# Fitting a minibinder to a Xanthomonadaceae CdiI immunity protein

A surface that mixes acidic side chains with exposed hydrophobic ones poses an awkward problem: a binder has to cover the greasy parts without stranding polar groups away from water. This site, on a CdiI immunity protein domain-containing protein from Xanthomonadaceae, presented that mixture to a 94-residue minibinder. All structures and binding effects here were computed, and none were measured.

Target sequence: MDHRAAILAKLASFDEPTAPLIDELRSMGWDWTGEPLLVLTAEHFLTVMDRFLSGRLTADQVEEWAENLEQREDVGFASGKEELLDEMLFFLANPSINYGITQESVSRLRQRLLEG

Starting binder: RRRRFRRYLNRGAYYNFDEIMERIRDEFEDLKEELGIRLPEQLIDFFDEVYDRFGPPLIEAVEEGDENDFHWYFLKFIKKMDALFNVIEEIAEQ

Structure prediction before any mutation:
Amino acid sequence: MDHRAAILAKLASFDEPTAPLIDELRSMGWDWTGEPLLVLTAEHFLTVMDRFLSGRLTADQVEEWAENLEQREDVGFASGKEELLDEMLFFLANPSINYGITQESVSRLRQRLLEG
Amino acid sequence: RRRRFRRYLNRGAYYNFDEIMERIRDEFEDLKEELGIRLPEQLIDFFDEVYDRFGPPLIEAVEEGDENDFHWYFLKFIKKMDALFNVIEEIAEQ
Repeated sequence: MDHRAAILAKLASFDEPTAPLIDELRSMGWDWTGEPLLVLTAEHFLTVMDRFLSGRLTADQVEEWAENLEQREDVGFASGKEELLDEMLFFLANPSINYGITQESVSRLRQRLLEG
Repeated sequence: RRRRFRRYLNRGAYYNFDEIMERIRDEFEDLKEELGIRLPEQLIDFFDEVYDRFGPPLIEAVEEGDENDFHWYFLKFIKKMDALFNVIEEIAEQ
């Protein structure tokens, strides 16, 4: 497995400390011109949203997760959900200029994701 | 398409990011004047917070000659400015 791809997968699953992962990713540079190394899926989002709604993640942690993955050339979105997932990532990465990360807003996003 | 400032993500940015940041500030000041009270204060606060968050590490990266750190922080800065201006454009279209 490509080392960059492994780091991105760990960031997406959000199951371990992010600081060491970010340090490694920073050392690799930001340019990417190939196919995405990570494809974000509805399941990635549902896992994070469910952990937030159950109180196992804070709003700041959800924002951190989204901010680390947003607008990366090496990150794509599951076929058929690209616009929806990209919008959700934008919302979660930038809560202070959107509706914020709250029980209500996350529940609404979760419902939209399950309907799609 | 909504990546208004992505054109600044190039090798030249390392040497002139101060000028780039001033151009973006000028554009924001123009929008503030154009929109007046239609521009929510939280968007003004967001602009200031992004500059406060990313200015110092960009300066430090350049002083240390650390191009990877520079690009990491500059990319994040540009992403935040793109996000902000997209929200402002939606307000302007209403």

The binder's third helix made most of the initial contacts, helped by helix 2 and the N-terminal loop. A script chose the mutations, all in the binder, and each mutant was compared with the baseline, the best design up to that point.

## p.Leu9Trp + p.Lys79His + p.Ala83Met

The binder's loop residue Leu9 grazed target Trp30. On helix 3, Lys79 lay against target Glu70 and Gln71, hydrogen-bonding to the former's backbone, while Ala83 rested on target Phe90.

The computed result was much weaker binding. Trp9 reached target Trp30 and Glu73, and Met83 stayed on Phe90, but His79 held only Gln71. Losing lysine's reach and charge beside an acidic patch may have contributed.

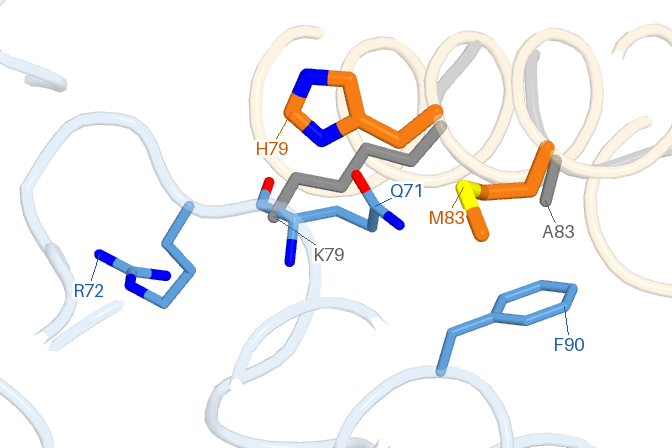
Mutations p.Lys79His + p.Ala83Met near target Gln71, Arg72 and Phe90, with the old binder laid onto the new pose (old side chains gray, new ones orange, target residues blue). The close-ups each come from a single predicted structure, whose polar contacts are dashed; the discussion ignores those that don't recur across predictions.

## p.Trp72Phe + p.Lys76Phe

Both positions sat on helix 3, where Trp72 covered target Ile22, Leu25 and Arg26, and Lys76 only brushed target Glu67 and Asn68.

This mutant was predicted to outperform the baseline, and replaced it. Phe72 kept target Ile22 and Arg26, while Phe76 settled against Glu67 and Asn68. A flat ring probably covered that surface better than a flexible lysine, although neither mutation was tested alone.

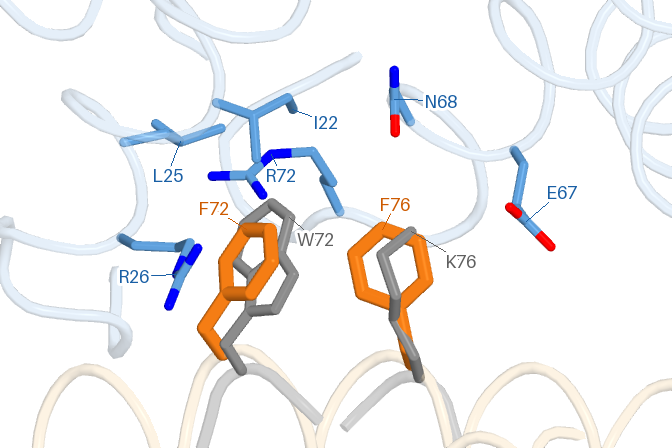
Mutations p.Trp72Phe + p.Lys76Phe with target Ile22, Leu25, Arg26, Glu67, Asn68 and Arg72.

## p.Asn10Lys + p.Asn68Gln + p.Phe72Met

The binder's Asn10, in a loop, skimmed target Trp30. On helix 3, its Asn68 hydrogen-bonded to the backbone of target Ser27, and Phe72 touched target Ile22 and Arg26.

With these mutations, the modelled complex was far weaker. Lys10 found no lasting partner, and Met72 kept the ring's neighbors. Gln68 leaned on target Arg26 and gave up the hydrogen bond, suggesting that its extra methylene misplaced the amide.

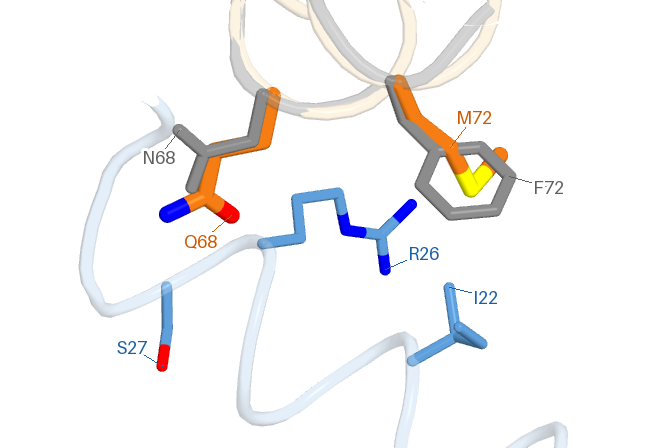
Mutations p.Asn68Gln + p.Phe72Met near target Ile22, Arg26 and Ser27, with the old binder laid onto the new pose.

## p.Arg11Pro + p.Glu63Ala + p.Ala83Arg

The binder's Arg11, on helix 1, had marginal contact with target Trp30, and Glu63, on helix 2, had no steady partner. Ala83 sat on target Phe90.

For predicted binding, the combination was beneficial, and it became the baseline. Pro11 met target Trp32, while Ala63 stayed off the interface. Arg83 formed salt bridges with target Glu70 and Asp86, hydrogen-bonded to the Asp86 backbone and lay along Gln71 and Phe90. Pairing those acids plausibly helped, as might the proline's new contact.

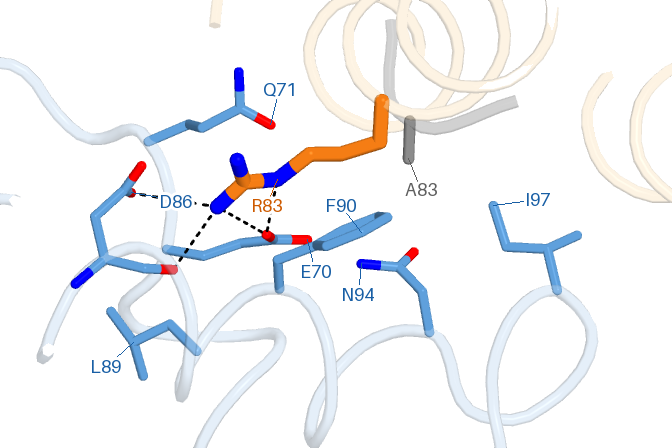
Mutation p.Ala83Arg among target Glu70, Gln71, Asp86, Phe90 and their neighbors.

## p.Asn68Tyr + p.Leu75Phe + p.Arg83Tyr

Along helix 3, the binder's Asn68 contacted target Ser27 and Gly29, Leu75 touched target Trp30 and Arg72, and Arg83 bridged target Glu70 and Asp86.

The calculation gave much weaker binding, with no reliable placement of the binder. The added rings may have crowded the interface, but there were no trustworthy contacts to check.

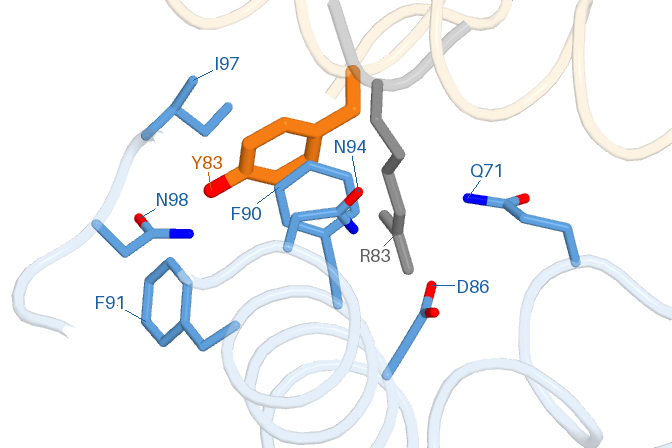
Mutation p.Arg83Tyr near target Gln71, Asp86, Phe90 and Asn94.

## p.Arg6Asn + p.Phe76Asn + p.Arg83Ile

The binder's loop residue Arg6 paired with target Glu73, Phe76 covered target Glu67 and Asn68, and Arg83 held its salt bridges.

Against the target, this mutant was predicted to do far worse than the baseline. Asn6 scarcely reached target Glu73, Asn76 lost steady contact, and Ile83 touched Glu70, Gln71 and Phe90 without polar bonds. Charge pairing and ring coverage vanished together, and either loss could have mattered.

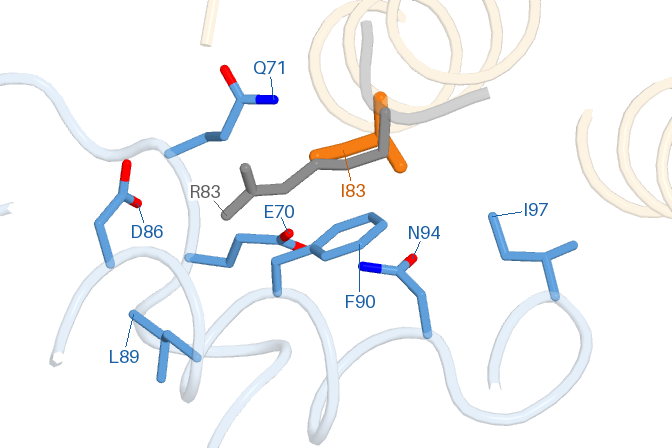
Mutation p.Arg83Ile with target Glu70, Gln71, Asp86 and Phe90.

## p.Leu75Met + p.Asp82Leu + p.Arg83Gln

On helix 3, Leu75 rested against target Trp30 and Arg72, Asp82 grazed target Gln71, and Arg83 spanned target Glu70 and Asp86.

Once these were introduced, the predicted complex was much weaker. Met75 touched target Trp30 and Trp32, while Leu82 had no steady partner. Gln83 hydrogen-bonded to target Glu70 but lost the salt bridges, and the binder's Arg3 lost its own with target Glu73. Evidently, a polar residue at 83 was no guarantee.

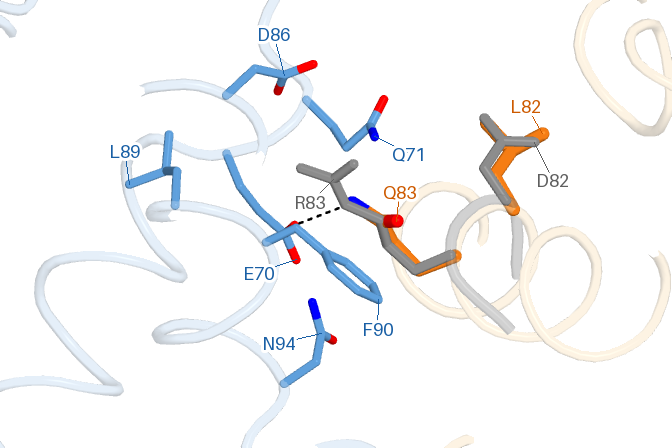
Mutations p.Arg83Gln + p.Asp82Leu near target Glu70, Gln71, Asp86 and Phe90.

## p.Gln42Pro + p.Arg53Gln + p.Asp69Glu

On helix 2, Gln42 brushed target Ser96 and Ile97, and Arg53 paired with target Glu67. Asp69, on helix 3, paired with target Arg26.

These mutations were very harmful to predicted binding, and the binder's position became uncertain. Proline can disrupt a helix and glutamine cannot form a salt bridge, so either was a plausible cause.

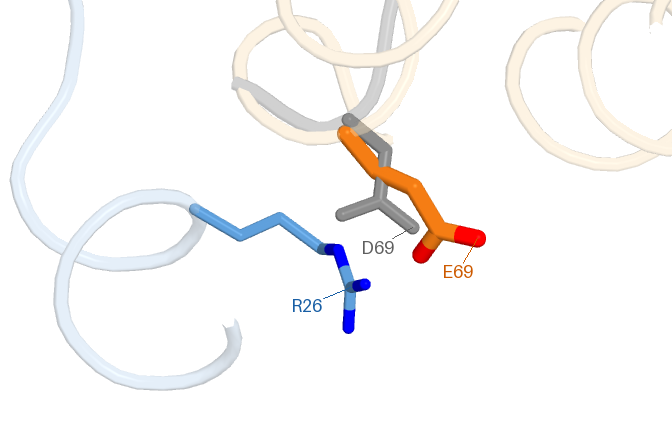
Mutation p.Asp69Glu beside target Arg26.

## p.Gln42Asn + p.Arg83Ser

The binder's Gln42 only skimmed target Ser96 and Ile97, whereas Arg83 was tied to target Glu70 and Asp86.

Binding was computed to be tighter, making this the new baseline. Asn42 hydrogen-bonded to the backbone of target Ser96. Ser83 hydrogen-bonded to target Gln71 and Asn94 while still touching Phe90, and the binder's Val87 regained target Ile97. The arginine's salt bridges thus appeared dispensable here, perhaps because short polar side chains allowed a close fit.

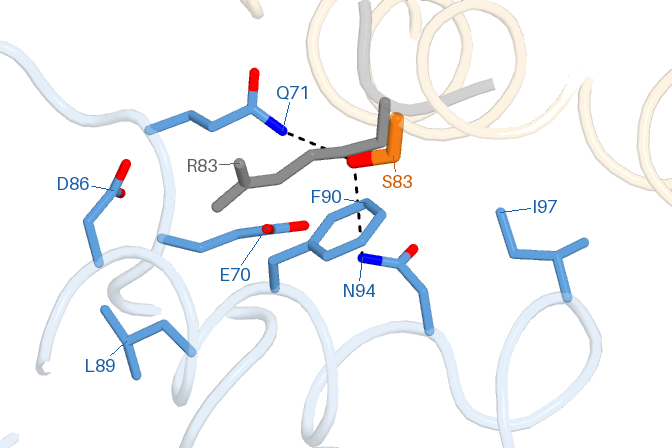
Mutation p.Arg83Ser with target Glu70, Gln71, Asp86, Phe90 and Asn94.

## p.Leu9Val + p.Phe46Tyr + p.Val87Phe

The binder's Leu9 lightly touched target Trp32. Phe46 on helix 2 and Val87 on helix 3 shared target Ile97.

In the prediction, this mutant fell far below the baseline. Val9 contacted target Trp32, and both new rings still touched Ile97, but the binder's Asn42 lost its bond to target Ser96. Extra bulk may have disturbed this corner.

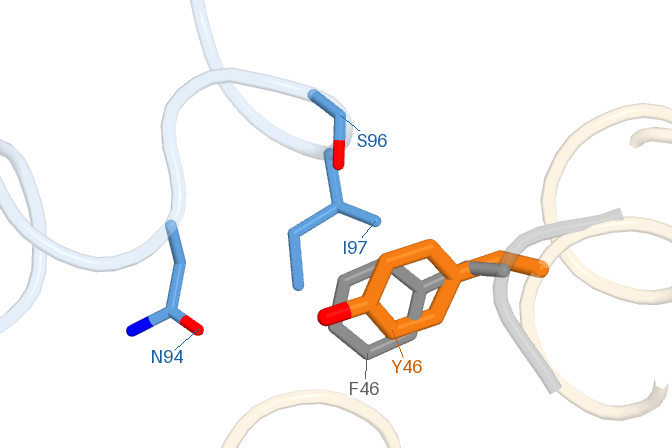
Mutation p.Phe46Tyr near target Asn94, Ser96 and Ile97.

## p.Asn68Gln + p.Phe72Val

The binder's Asn68 bonded to the backbone of target Ser27 and touched Gly29, while Phe72 covered target Ile22 and Arg26.

With this pair, the modelled complex was much weaker. Gln68 again traded its hydrogen bond for contact with target Arg26. Val72 no longer reached target Ile22, and the binder's Tyr73 lost target Arg26. A longer amide and a smaller hydrophobe both seemed poor fits.

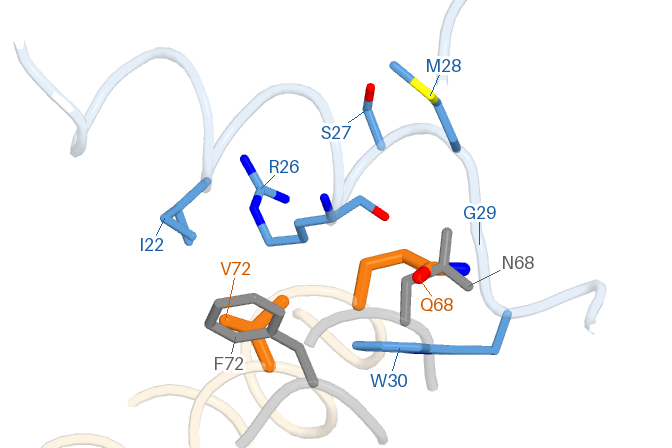
Mutations p.Asn68Gln + p.Phe72Val near target Ile22, Arg26, Ser27 and Gly29.

## p.Arg6His + p.Lys79His + p.Val87Ile

The binder's Arg6 paired with target Glu73, Lys79 hydrogen-bonded to target Glu67, Glu70 and Gln71, and Val87 touched target Ile97.

For predicted binding, the set was highly detrimental. His6 offered target Glu73 a hydrogen bond in place of a salt bridge, His79 lost Glu67, and Ile87 added Phe90. Contacts remained plentiful, but histidine is mostly neutral and probably complemented this acidic stretch poorly.

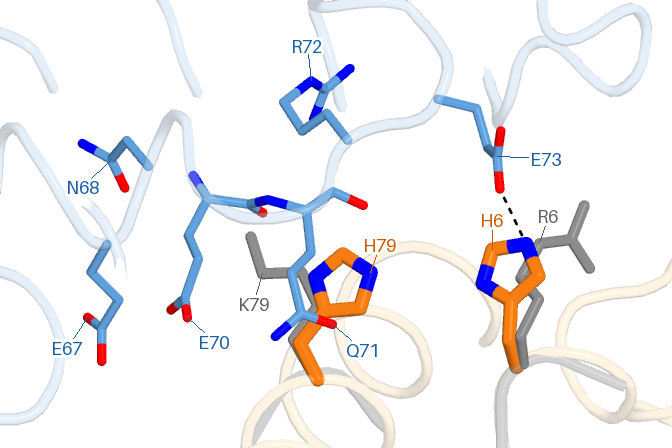
Mutations p.Lys79His + p.Arg6His near target Glu67, Glu70, Gln71 and Glu73.

## p.Phe76Val + p.Asp82Gln + p.Ser83Leu

On helix 3, Phe76 lay over target Glu67 and Asn68, Asp82 brushed target Gln71, and Ser83 bonded to target Gln71 and Asn94.

Computed binding was far weaker, and no dependable arrangement emerged. Removing both the ring and the serine hydroxyl could explain this, though the contacts could not be assessed.

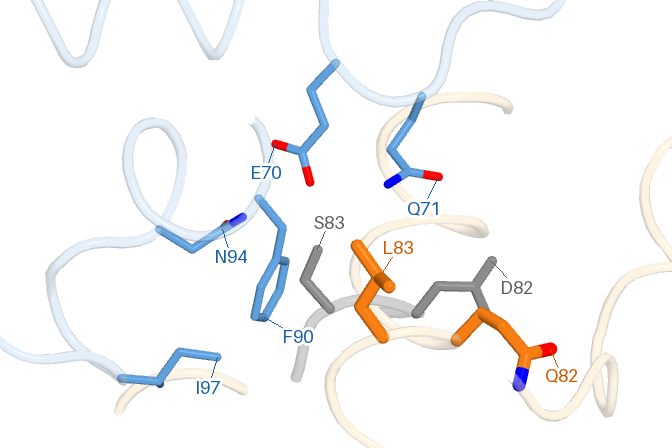
Mutations p.Ser83Leu + p.Asp82Gln with target Glu70, Gln71, Phe90, Asn94 and Ile97.

## p.Arg3Ile + p.Phe72Tyr + p.Lys80Pro

The binder's loop residue Arg3 paired with target Glu73, and Phe72 touched target Ile22 and Arg26. Lys80, on helix 3, linked target Glu67, Asn94 and the Ala93 backbone.

This mutant was predicted to perform far worse than the baseline and could not be placed with confidence. Proline was the obvious suspect, removing a well-connected amine and likely distorting the main binding helix.

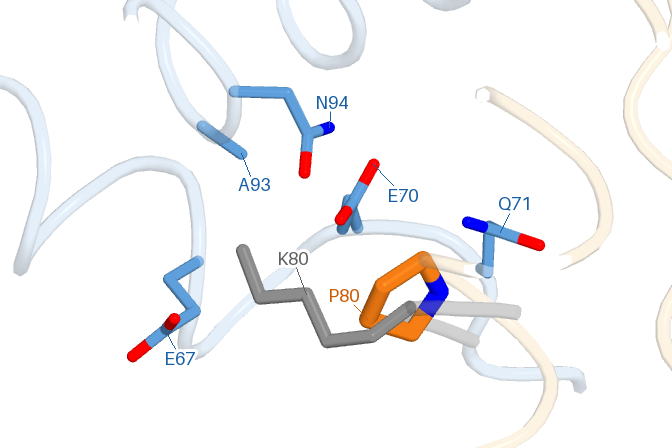
Mutation p.Lys80Pro near target Glu67, Ala93 and Asn94, with the mutant laid onto the earlier design's pose.

## p.Leu43Ile + p.Phe46Gly

Both helix 2 residues, Leu43 and Phe46, rested on target Ile97.

After these changes, the predicted complex was weaker. Ile43 kept target Ile97 and the binder's Leu84 joined it, but Gly46 made no steady contact. Glycine probably cost both hydrophobic coverage and helix stability.

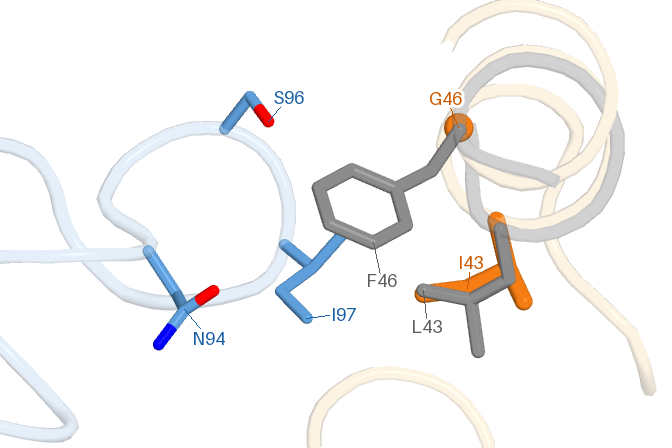
Mutations p.Leu43Ile + p.Phe46Gly near target Asn94, Ser96 and Ile97.

## p.Arg2Lys + p.Pro40Ala

The binder's Arg2 and Pro40 sat in loops without lasting target contacts.

For predicted binding, the pair was essentially inconsequential, and the baseline stayed. Neither replacement engaged the target, consistent with positions outside the interface.

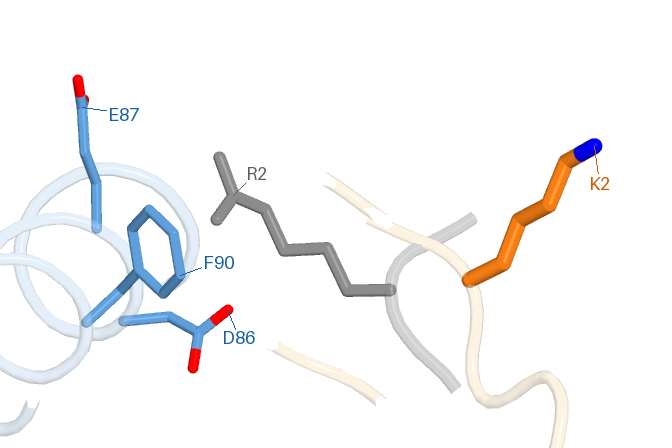
Mutation p.Arg2Lys with target Asp86, Glu87 and Phe90.

## p.Arg2Ser + p.Arg53Ser + p.Phe72Ile

The binder's Arg2 had no regular partner, Arg53 paired with target Glu67, and Phe72 covered target Ile22 and Arg26.

The computation indicated much weaker binding, with the docking unresolved. Losing the salt bridge or the ring may have been responsible, since other heavily weakened mutants had also lost one or the other.

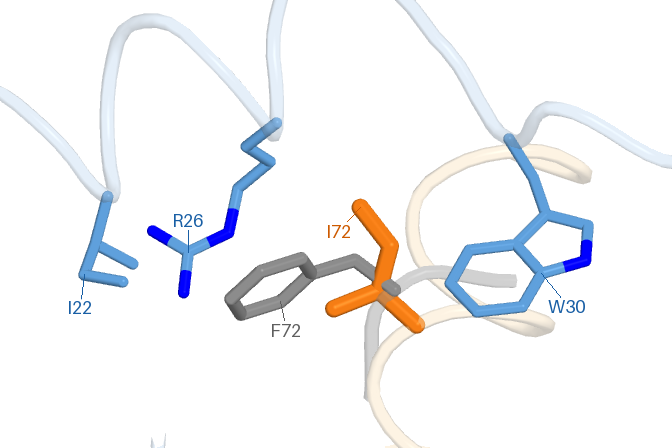
Mutation p.Phe72Ile near target Ile22, Arg26 and Trp30.

## What this target wants from a binder

The best design carried p.Arg11Pro + p.Gln42Asn + p.Glu63Ala + p.Trp72Phe + p.Lys76Phe + p.Ala83Ser. It was predicted to bind far better than the start, with a confidently modelled interface.

Final binder: RRRRFRRYLNPGAYYNFDEIMERIRDEFEDLKEELGIRLPENLIDFFDEVYDRFGPPLIEAVAEGDENDFHFYFLFFIKKMDSLFNVIEEIAEQ

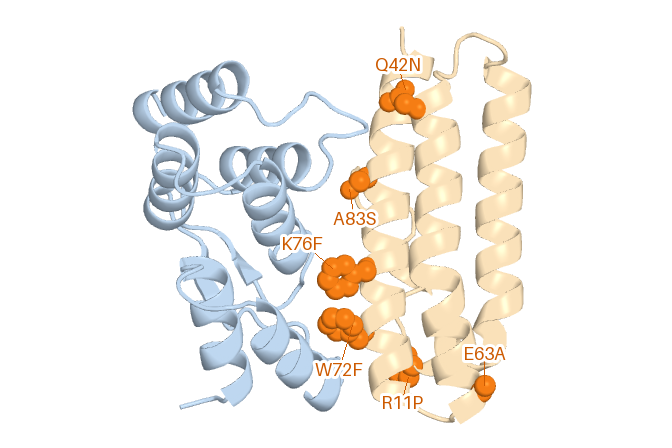
The whole final complex, with the target pale blue, the binder pale orange and side chains that differ from the start as orange spheres.

Mutations always came in groups, so preferences at single positions remained inferences. The predictions favored binder phenylalanines at 72, over target Ile22 and Arg26, and at 76, over target Glu67 and Asn68. They also favored hydrophobic cover elsewhere: the binder's Leu43, Phe46 and Val87 around target Ile97, Leu75 on target Trp30, and Pro11 on target Trp32.

For polar contacts, they favored the binder's Arg3 and Arg6 by target Glu73, Arg53 and Lys80 by target Glu67, Lys79 by target Glu70 and Gln71, and Asp69 opposite target Arg26. Short asparagines at binder positions 42 and 68 suited the target's backbone. Position 83 did best with serine bonding to target Gln71 and Asn94, although arginine also featured in a predicted gain.

The predictions argued against large hydrophobic residues at binder position 83, histidine at 79, longer side chains at 68, loss of the rings at 46, 72 or 76, and proline at 42 or 80.